# Shaping a minibinder against YwzG

Our target was the bacterial DNA-binding protein YwzG.

Target sequence: MGNERELLKGNTPTLILAVLEEMPMHGYAIAQAIEKRSGDILKFKYGTLYPALYSLESAGLIAGQWEHLESERPRKTYSITEAGQAELSKRTAAWSLFSMAVNNIIEGVKREQPA

Starting binder sequence: GIMTEKEFKERFEEVLEKIAKLLRSKLPVDKIMEKQANLLLDFLSDAKKRMKLTNAHKRYLMRKIKEVLKENAKEKDYEIYAEFFEGMLDEEFQ

Predicted complex (target, then binder):
């Protein structure tokens, strides 16, 4: 379980951008979407996820807008920007290459056969 | 052991002092948030083991946090910090 945390450190932006590509969401909904789409494997606490949201917004990769919903308390809804979509594509490609390379090393001889 | 209401408030004052110190630091906002989250979650984890937390406790914690934010956070950052702490408390008190 400690290895999961280290593997997630560089990938939290990718996960956030991926769920926001589907639709705008507030922070709690983003955490729930990541948990659900990962089959309940990746569980992010709001206190861990929100600093990443702040950093992504500061970088212009997502945009936040305060909204009044059915409750009186406003919520900040995040959406992916065009720059965020480009960054997601780049990060997704990098992850695919990295995971393929790691799997080739772990599996050994079978990976010598091109698809 | 059981945590009394007096101990709860006293221990949280210690957390609030550390939150205030972080707000006055030169760290980037996202790093301040990460450290503040750890402080709050450690406190709540211990409190949950030693007492029954209620919505009254949640309101007390948020009120005290807002006081510290007003005194120590930059004006431009107040709302983002408040929303951050509100979200964390909402999650922890579900």
């Amino acid at each position: 379980m400690g290895n999961e945390r280290e593997l997630l450190k560089g990938n939290t932006p990718t996960l956030i951008l991926a769920v926001l590509e589907e639709m705008p969401m507030h922070g709690y909904a983003i955490a729930q979407a990541i948990e659900k789409r990962s089959g309940d494997i990746l569980k992010f606490k709001y206190g861990t996820l929100y600093p990443a949201l702040y950093s992504l917004e500061s970088a212009g990769l997502i945009a936040g807008q305060w909204e009044h919903l059915e409750s009186e308390r406003p919520r900040k809804t995040y959406s992916i920007t065009e720059a965020g979509q480009a960054e997601l594509s780049k990060r997704t490609a990098a992850w695919s290459l990295f995971s393929m390379a790691v799997n080739n090393i772990i599996e050994g001889v079978k990976r010598e056969q091109p698809a | 052991g059981i945590m009394t209401e007096k101990e709860f408030k006293e221990r949280f004052e210690e957390v609030l002092e550390k939150i205030a110190k972080l707000l006055r630091s030169k760290l980037p906002v996202d790093k301040i948030m990460e450290k503040q989250a750890n402080l709050l979650l450690d406190f709540l984890s211990d409190a949950k083991k030693r007492m029954k937390l209620t919505n009254a406790h949640k309101r007390y914690l948020m009120r005290k946090i807002k006081e510290v934010l007003k005194e120590n956070a930059k004006e431009k950052d107040y709302e983002i910090y408040a929303e951050f702490f509100e979200g964390m408390l909402d999650e922890e008190f579900q």

Every structure and every change in binding here was computed, not measured.

## Helix 4 and the target's aromatic residues

In the first trial, given E79P+I80Y, predicted binding rose. Both positions sat in the binder's helix 4. Proline packed against target W66, as glutamate had, while the new tyrosine kept the contact with target Y54 and replaced packing on target Y50 with a backbone hydrogen bond. An aromatic ring plausibly suited this aromatic patch, though we could not divide the credit. The pair became the current lead.

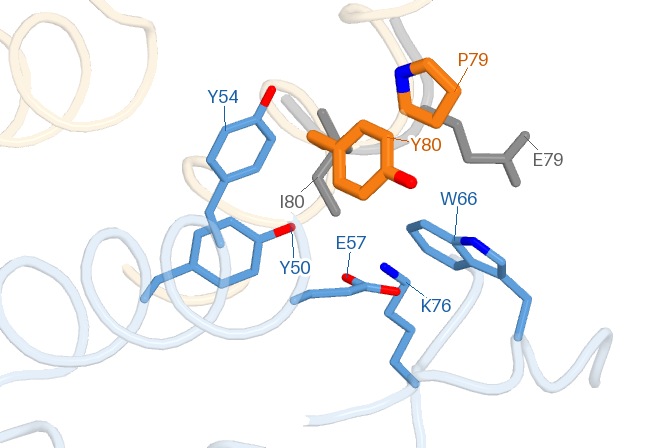
Here we see E79P+I80Y near target Y50, Y54 and W66, with old side chains gray, new ones orange and target residues blue. In every panel, a dashed line is a polar contact in that particular model; the text follows the consensus of the predictions, so the two can differ.

With Y80I+Q94Y present, the binder's modelled hold loosened sharply. Isoleucine still touched target Y54, but the hydrogen bond to target Y50 disappeared, as did one from binder E83 to the backbone of target K76. At the binder's tail, a faint contact with target Y28 gave way to nothing steady. That suggested Y80 mattered, and the lead kept it.

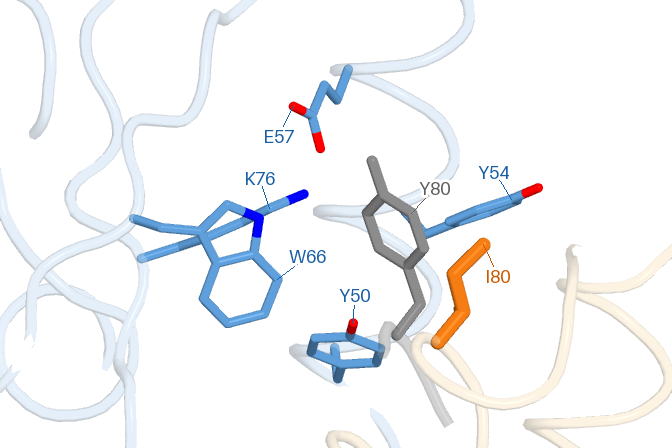
Y80I is shown among target Y50, Y54, E57, W66 and K76.

Next came E83L+M88F, and the computed verdict was detrimental. Leucine preserved the packing on target Y50 and W66, but could not make glutamate's hydrogen bonds to target Y50 and the K76 backbone. Binder M88 had rested on target G47, whereas phenylalanine only grazed that spot. Binder Y80 gained a hydrogen bond to target K76, but other contacts went, including binder E92's salt bridge to target K45. Extra hydrophobic surface apparently did not repay those losses.

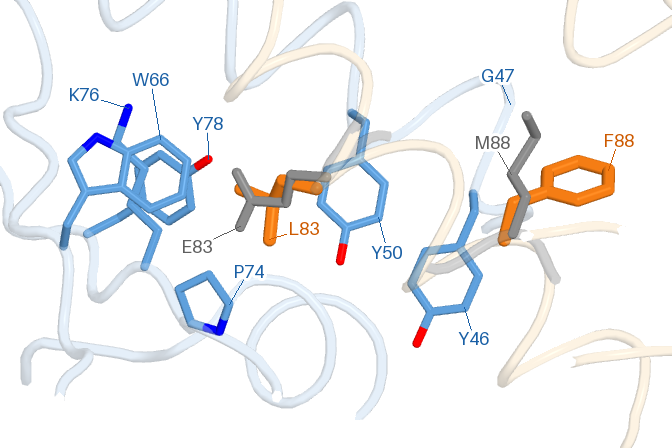
E83L+M88F appears beside target Y46, G47, Y50, W66 and K76.

P79F+E86F, placed in the current lead, shifted predicted binding unfavorably. Binder F79 reached beyond target W66 to L69 and P74, and binder Y80 traded its hydrogen bond to target Y50 for bonds to target E57 and K76. Binder F86 still lay against target R73, but without glutamate's salt bridge. Losing that bridge, or proline's rigidity, may have outweighed the added contacts. Neither substitution was carried forward from this trial.

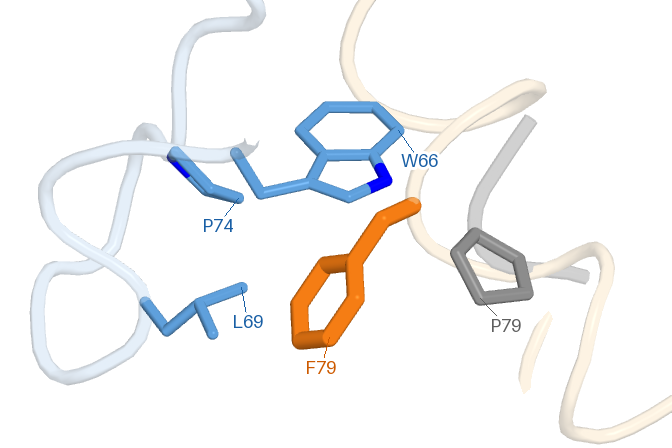
P79F is drawn with target W66, L69 and P74.

## Helices 2 and 4 along the target's helix

Given D30A+A82K, the binder's predicted affinity rose. In binder helix 2, alanine packed on target P51 just as aspartate had, but without bringing a charge to that nonpolar ring. Binder position 82 made no steady contact before or after. Meanwhile, binder E83 lost its hydrogen bond to the target K76 backbone and gained a backbone hydrogen bond to target Y46. Removing the charge was a reasonable explanation, although the contacts did not settle it. This design became the current lead.

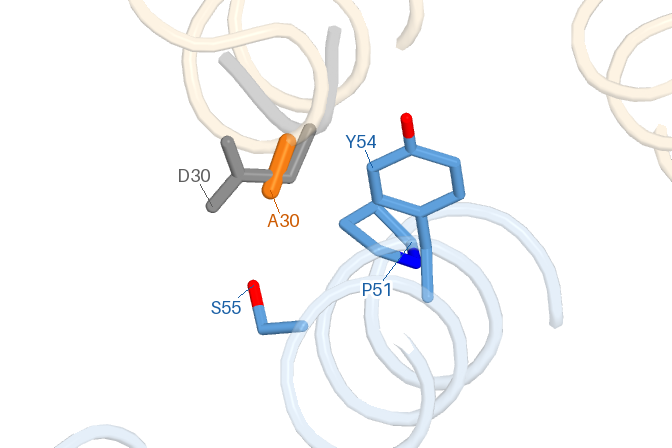
D30A sits alongside target P51, Y54 and S55.

Once V29K+Y80E was present, the expected hold loosened drastically. Binder V29 and Y80 had both leaned on target Y54, and the variant could not be placed on the target reliably. We therefore had no new contacts to read, but putting charges where nonpolar and aromatic groups had met a tyrosine ring was a likely difficulty.

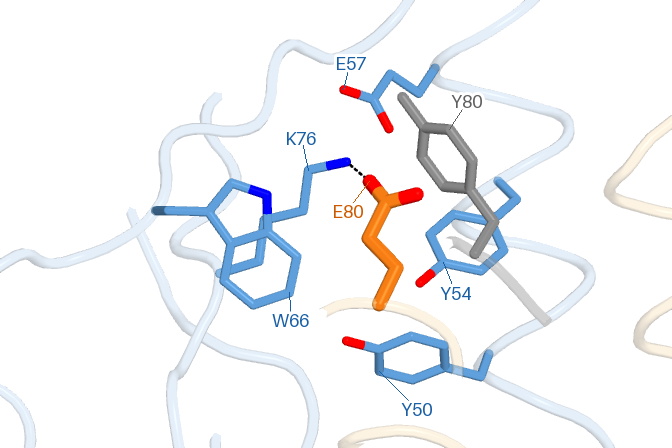
This view shows Y80E with target Y50, Y54, E57 and K76.

For G87W+E92D, the predicted verdict was strongly detrimental. Binder G87 had just brushed target Y46, and binder E92 had formed a salt bridge with target K45. Afterward, no dependable binding arrangement emerged. Tryptophan may have been much too large for the space over glycine, and the shorter aspartate may have struggled to reach the lysine.

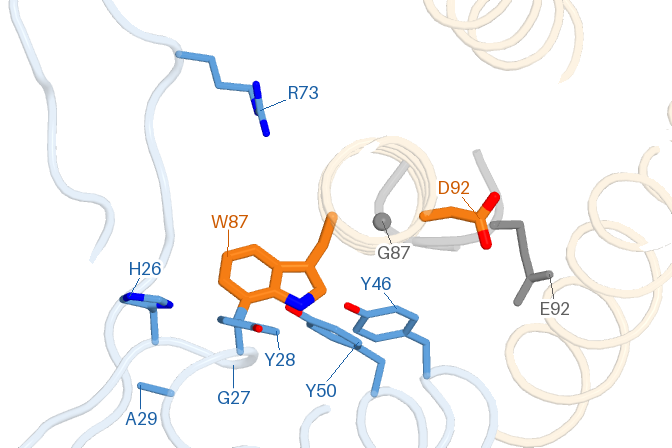
G87W+E92D is shown with target Y28, Y46, Y50 and R73.

Putting V29K+A30H into the current lead moved computed binding far in the wrong direction. Yet binder position 29 still packed on target Y54, and position 30 still packed on target P51, so the contacts did not explain the drop. Perhaps larger, more polar side chains paid a price for shedding water against those rings.

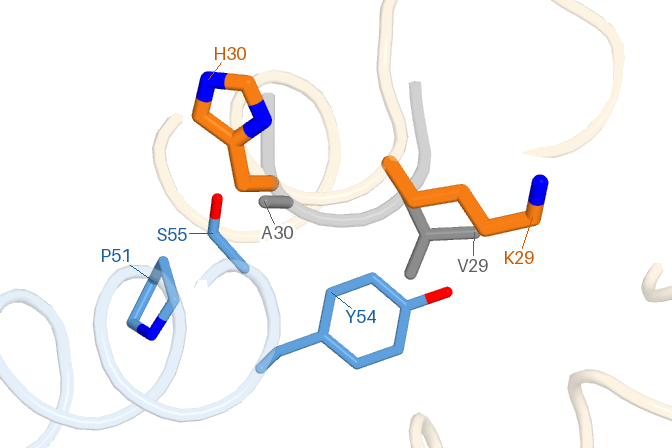
V29K+A30H appears with target P51, Y54 and S55.

With M33F+Y80E, predicted binding fell steeply. Binder E80 made a hydrogen bond to target Y50 and a salt bridge to target K76, but unlike tyrosine, it also put a negative charge close to target E57. At binder position 33, phenylalanine kept target Y50 and exchanged target P51 for Y54. Binder A30 lost P51 too, and binder E83 lost its hydrogen bonds to target Y46 and Y50. Repulsion and disturbed packing could each have outweighed an attractive new salt bridge.

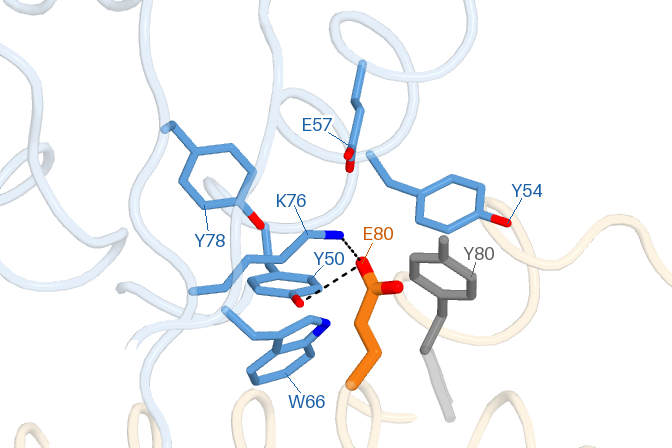
Y80E is seen amid target Y50, Y54, E57, W66 and K76.

## Helix 4 beside target K45, Y46 and R73

When V29K+G87F was present, the modelled grip weakened greatly. In the lead, these binder positions had touched target Y54 and, lightly, Y46; the variant had no trustworthy placement. The same had happened with tryptophan at position 87, whereas V29K alongside A30H had still allowed a placement. That pointed toward crowding at 87, without clearing the lysine.

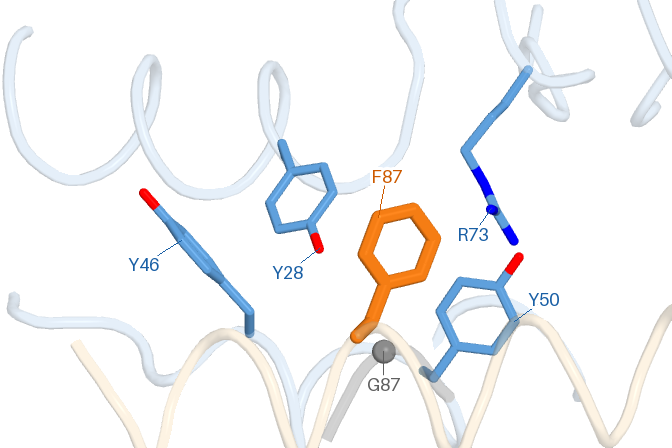
G87F is drawn near target Y28, Y46, Y50 and R73.

The F84Y+E91I variant came next, with a computed verdict of severely detrimental. Binder F84 had packed against target Y50 and P51. Binder E91 had lain along target K45 and Y46, hydrogen bonding to the latter's backbone. The variant's position was uncertain, but isoleucine had no side-chain group to make that bond, and tyrosine's hydroxyl may have been unwelcome in a snug, nonpolar site.

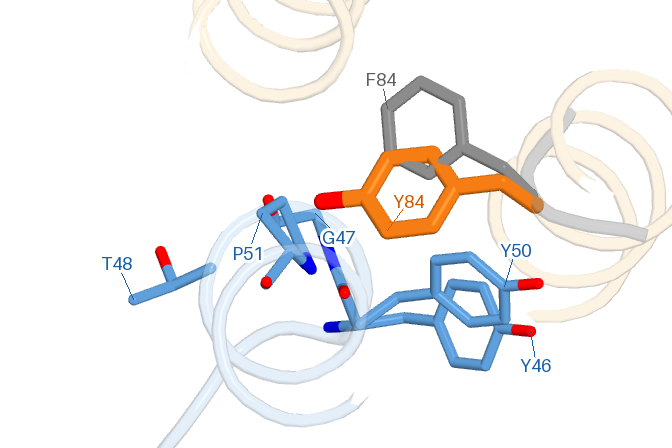
F84Y, with the variant laid onto the earlier design's pose, is shown by target G47, Y50 and P51.

D90T+E92Q, introduced into the current lead, shifted expected binding very unfavorably. Binder D90 had paired with target R73, and binder E92 with target K45. Neither neutral replacement held a steady contact, and new packing between binder F84 and target Y46 apparently did not compensate. The natural inference was that charge pairing mattered here, though we could not tell which bridge mattered more.

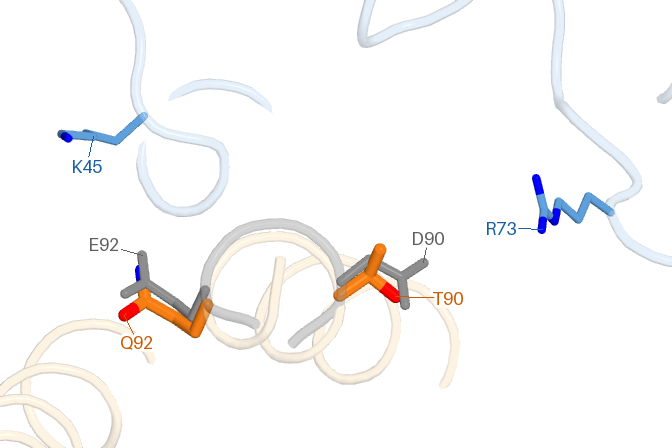
D90T+E92Q appears with target K45 and R73.

Given E86F+G87A, predicted binding rose. Binder E86 had only grazed target R73 in this lead, whereas phenylalanine packed against it, as aromatic rings often do with arginine. Alanine turned glycine's glancing contact into packing on target Y46 and Y50, suggesting room for a methyl group where large rings had fared badly.

Elsewhere, binder K66 gained a salt bridge to target E72, binder D77 a hydrogen bond to target Y54, and binder P79 packing on target W66, while binder Y80 and E83 gave up hydrogen bonds. E86F had earlier been part of a losing pair, so its value may have depended on context. Both substitutions entered the current lead.

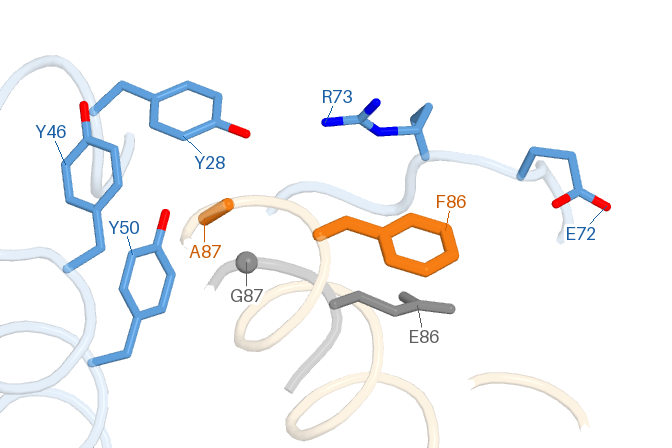
E86F+G87A is shown beside target Y46, Y50, E72 and R73.

## The patch around target G47

With F84D+E91Q in place, the binder's predicted hold loosened dramatically. Binder F84 had covered target G47, Y50 and P51, and binder E91 had bonded to the backbone of target Y46. No reliable complex was found for the variant. Glutamine could in principle still accept a hydrogen bond, so the likelier culprit was the small, charged aspartate replacing a broad nonpolar ring.

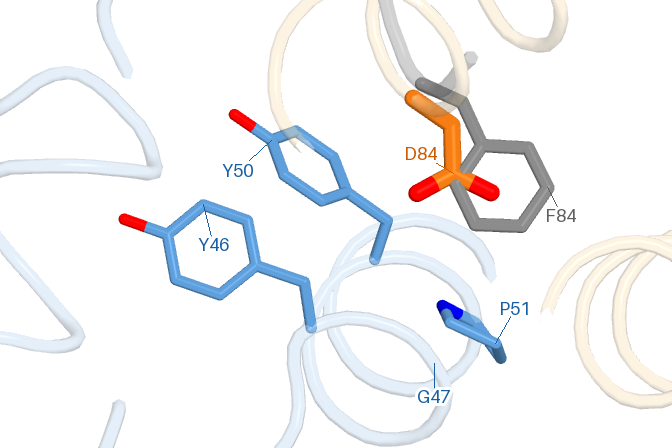
Here F84D is drawn with target Y46, G47, Y50 and P51.

On N38L+M88S, the computed verdict was heavily detrimental. Binder position 38 had no lasting target contact with either side chain. Binder M88, however, had packed on target Y46 and G47, which serine scarcely reached, and binder F84 also lost target P51. Since glycine leaves the backbone exposed, a long, flexible methionine may have been well suited to covering it. An indirect effect of N38L remained possible.

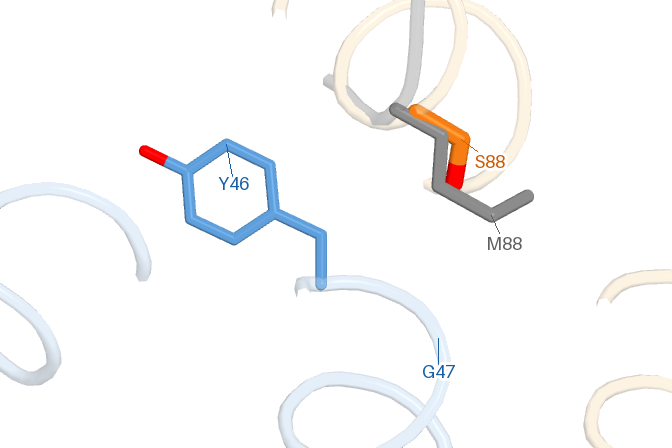
M88S appears next to target Y46 and G47.

## Helices 3 and 4 and the target's E72–P74 loop

M62D+F84V, placed in the current lead, made modelled binding much less favorable. In binder helix 3, aspartate lost methionine's faint touch on target R73. Valine retained target Y50 but no longer reached target G47 or P51. Contacts also vanished between binder E34 and target P51, binder D77 and target Y54, and binder Y80 and target E57. Those scattered losses suggested that F84 helped seat the wider interface.

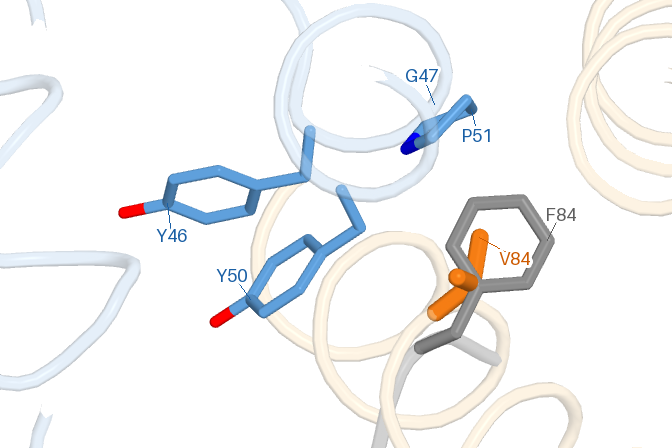
F84V is seen with target Y46, G47, Y50 and P51.

Given M62E+F86E, predicted binding dropped a long way. Binder E62 formed a salt bridge with target R73, which methionine had hardly touched, and binder position 86 still packed on that arginine. But binder K66, D77 and P79 lost their respective contacts with target E72, Y54 and W66. These were the very contacts gained with E86F+G87A, so F86 may have supported them, although M62E could also have disturbed them. The lead stayed as it was.

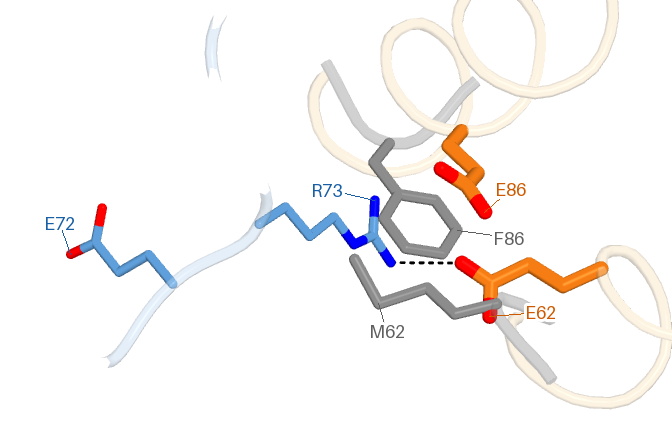
M62E+F86E is shown with target E72 and R73.

## The whole interface

The best design overall carried D30A+E79P+I80Y+A82K+E86F+G87A, and its predicted binding was far better than that of the start, with a confidently modelled interface.

Final binder sequence: GIMTEKEFKERFEEVLEKIAKLLRSKLPVAKIMEKQANLLLDFLSDAKKRMKLTNAHKRYLMRKIKEVLKENAKEKDYPYYKEFFFAMLDEEFQ

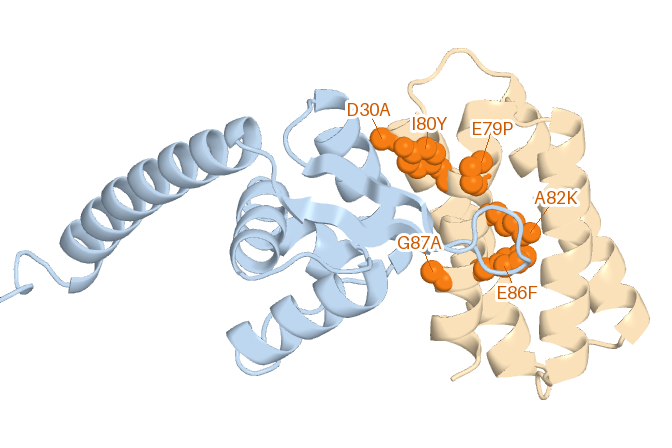
The whole final complex shows the target in pale blue, the binder in pale orange, and side chains changed from the start as orange spheres.

So what did this target want? Substitutions always came in pairs, so each preference was an inference. At the center, the predictions favored closely fitted nonpolar side chains: binder F84 over target G47, Y50 and P51, binder M88 over target Y46 and G47, and a small alanine at binder position 87. Binder V29, A30, M33 and A37 extended that surface along the target's helix. Binder Y80 supplied both a ring and hydrogen bonds to target E57 and K76, while binder P79 met target W66 and L69.

Around that center, the predictions favored specific polar partners. Binder E83 and E91 bonded to the target backbone at K76 and Y46. Binder K66 and K82 paired with target E72 in the final model, and binder D90 paired with target R73, with binder F86 packed alongside.

The predictions argued against large rings at binder position 87, smaller or more polar residues at 84, serine or phenylalanine at 88, lysine at 29, glutamate at 80, and neutralizing 90 and 92 together. Above all, they favored preserving the fit around target Y46 through Y54 over adding a salt bridge at its expense.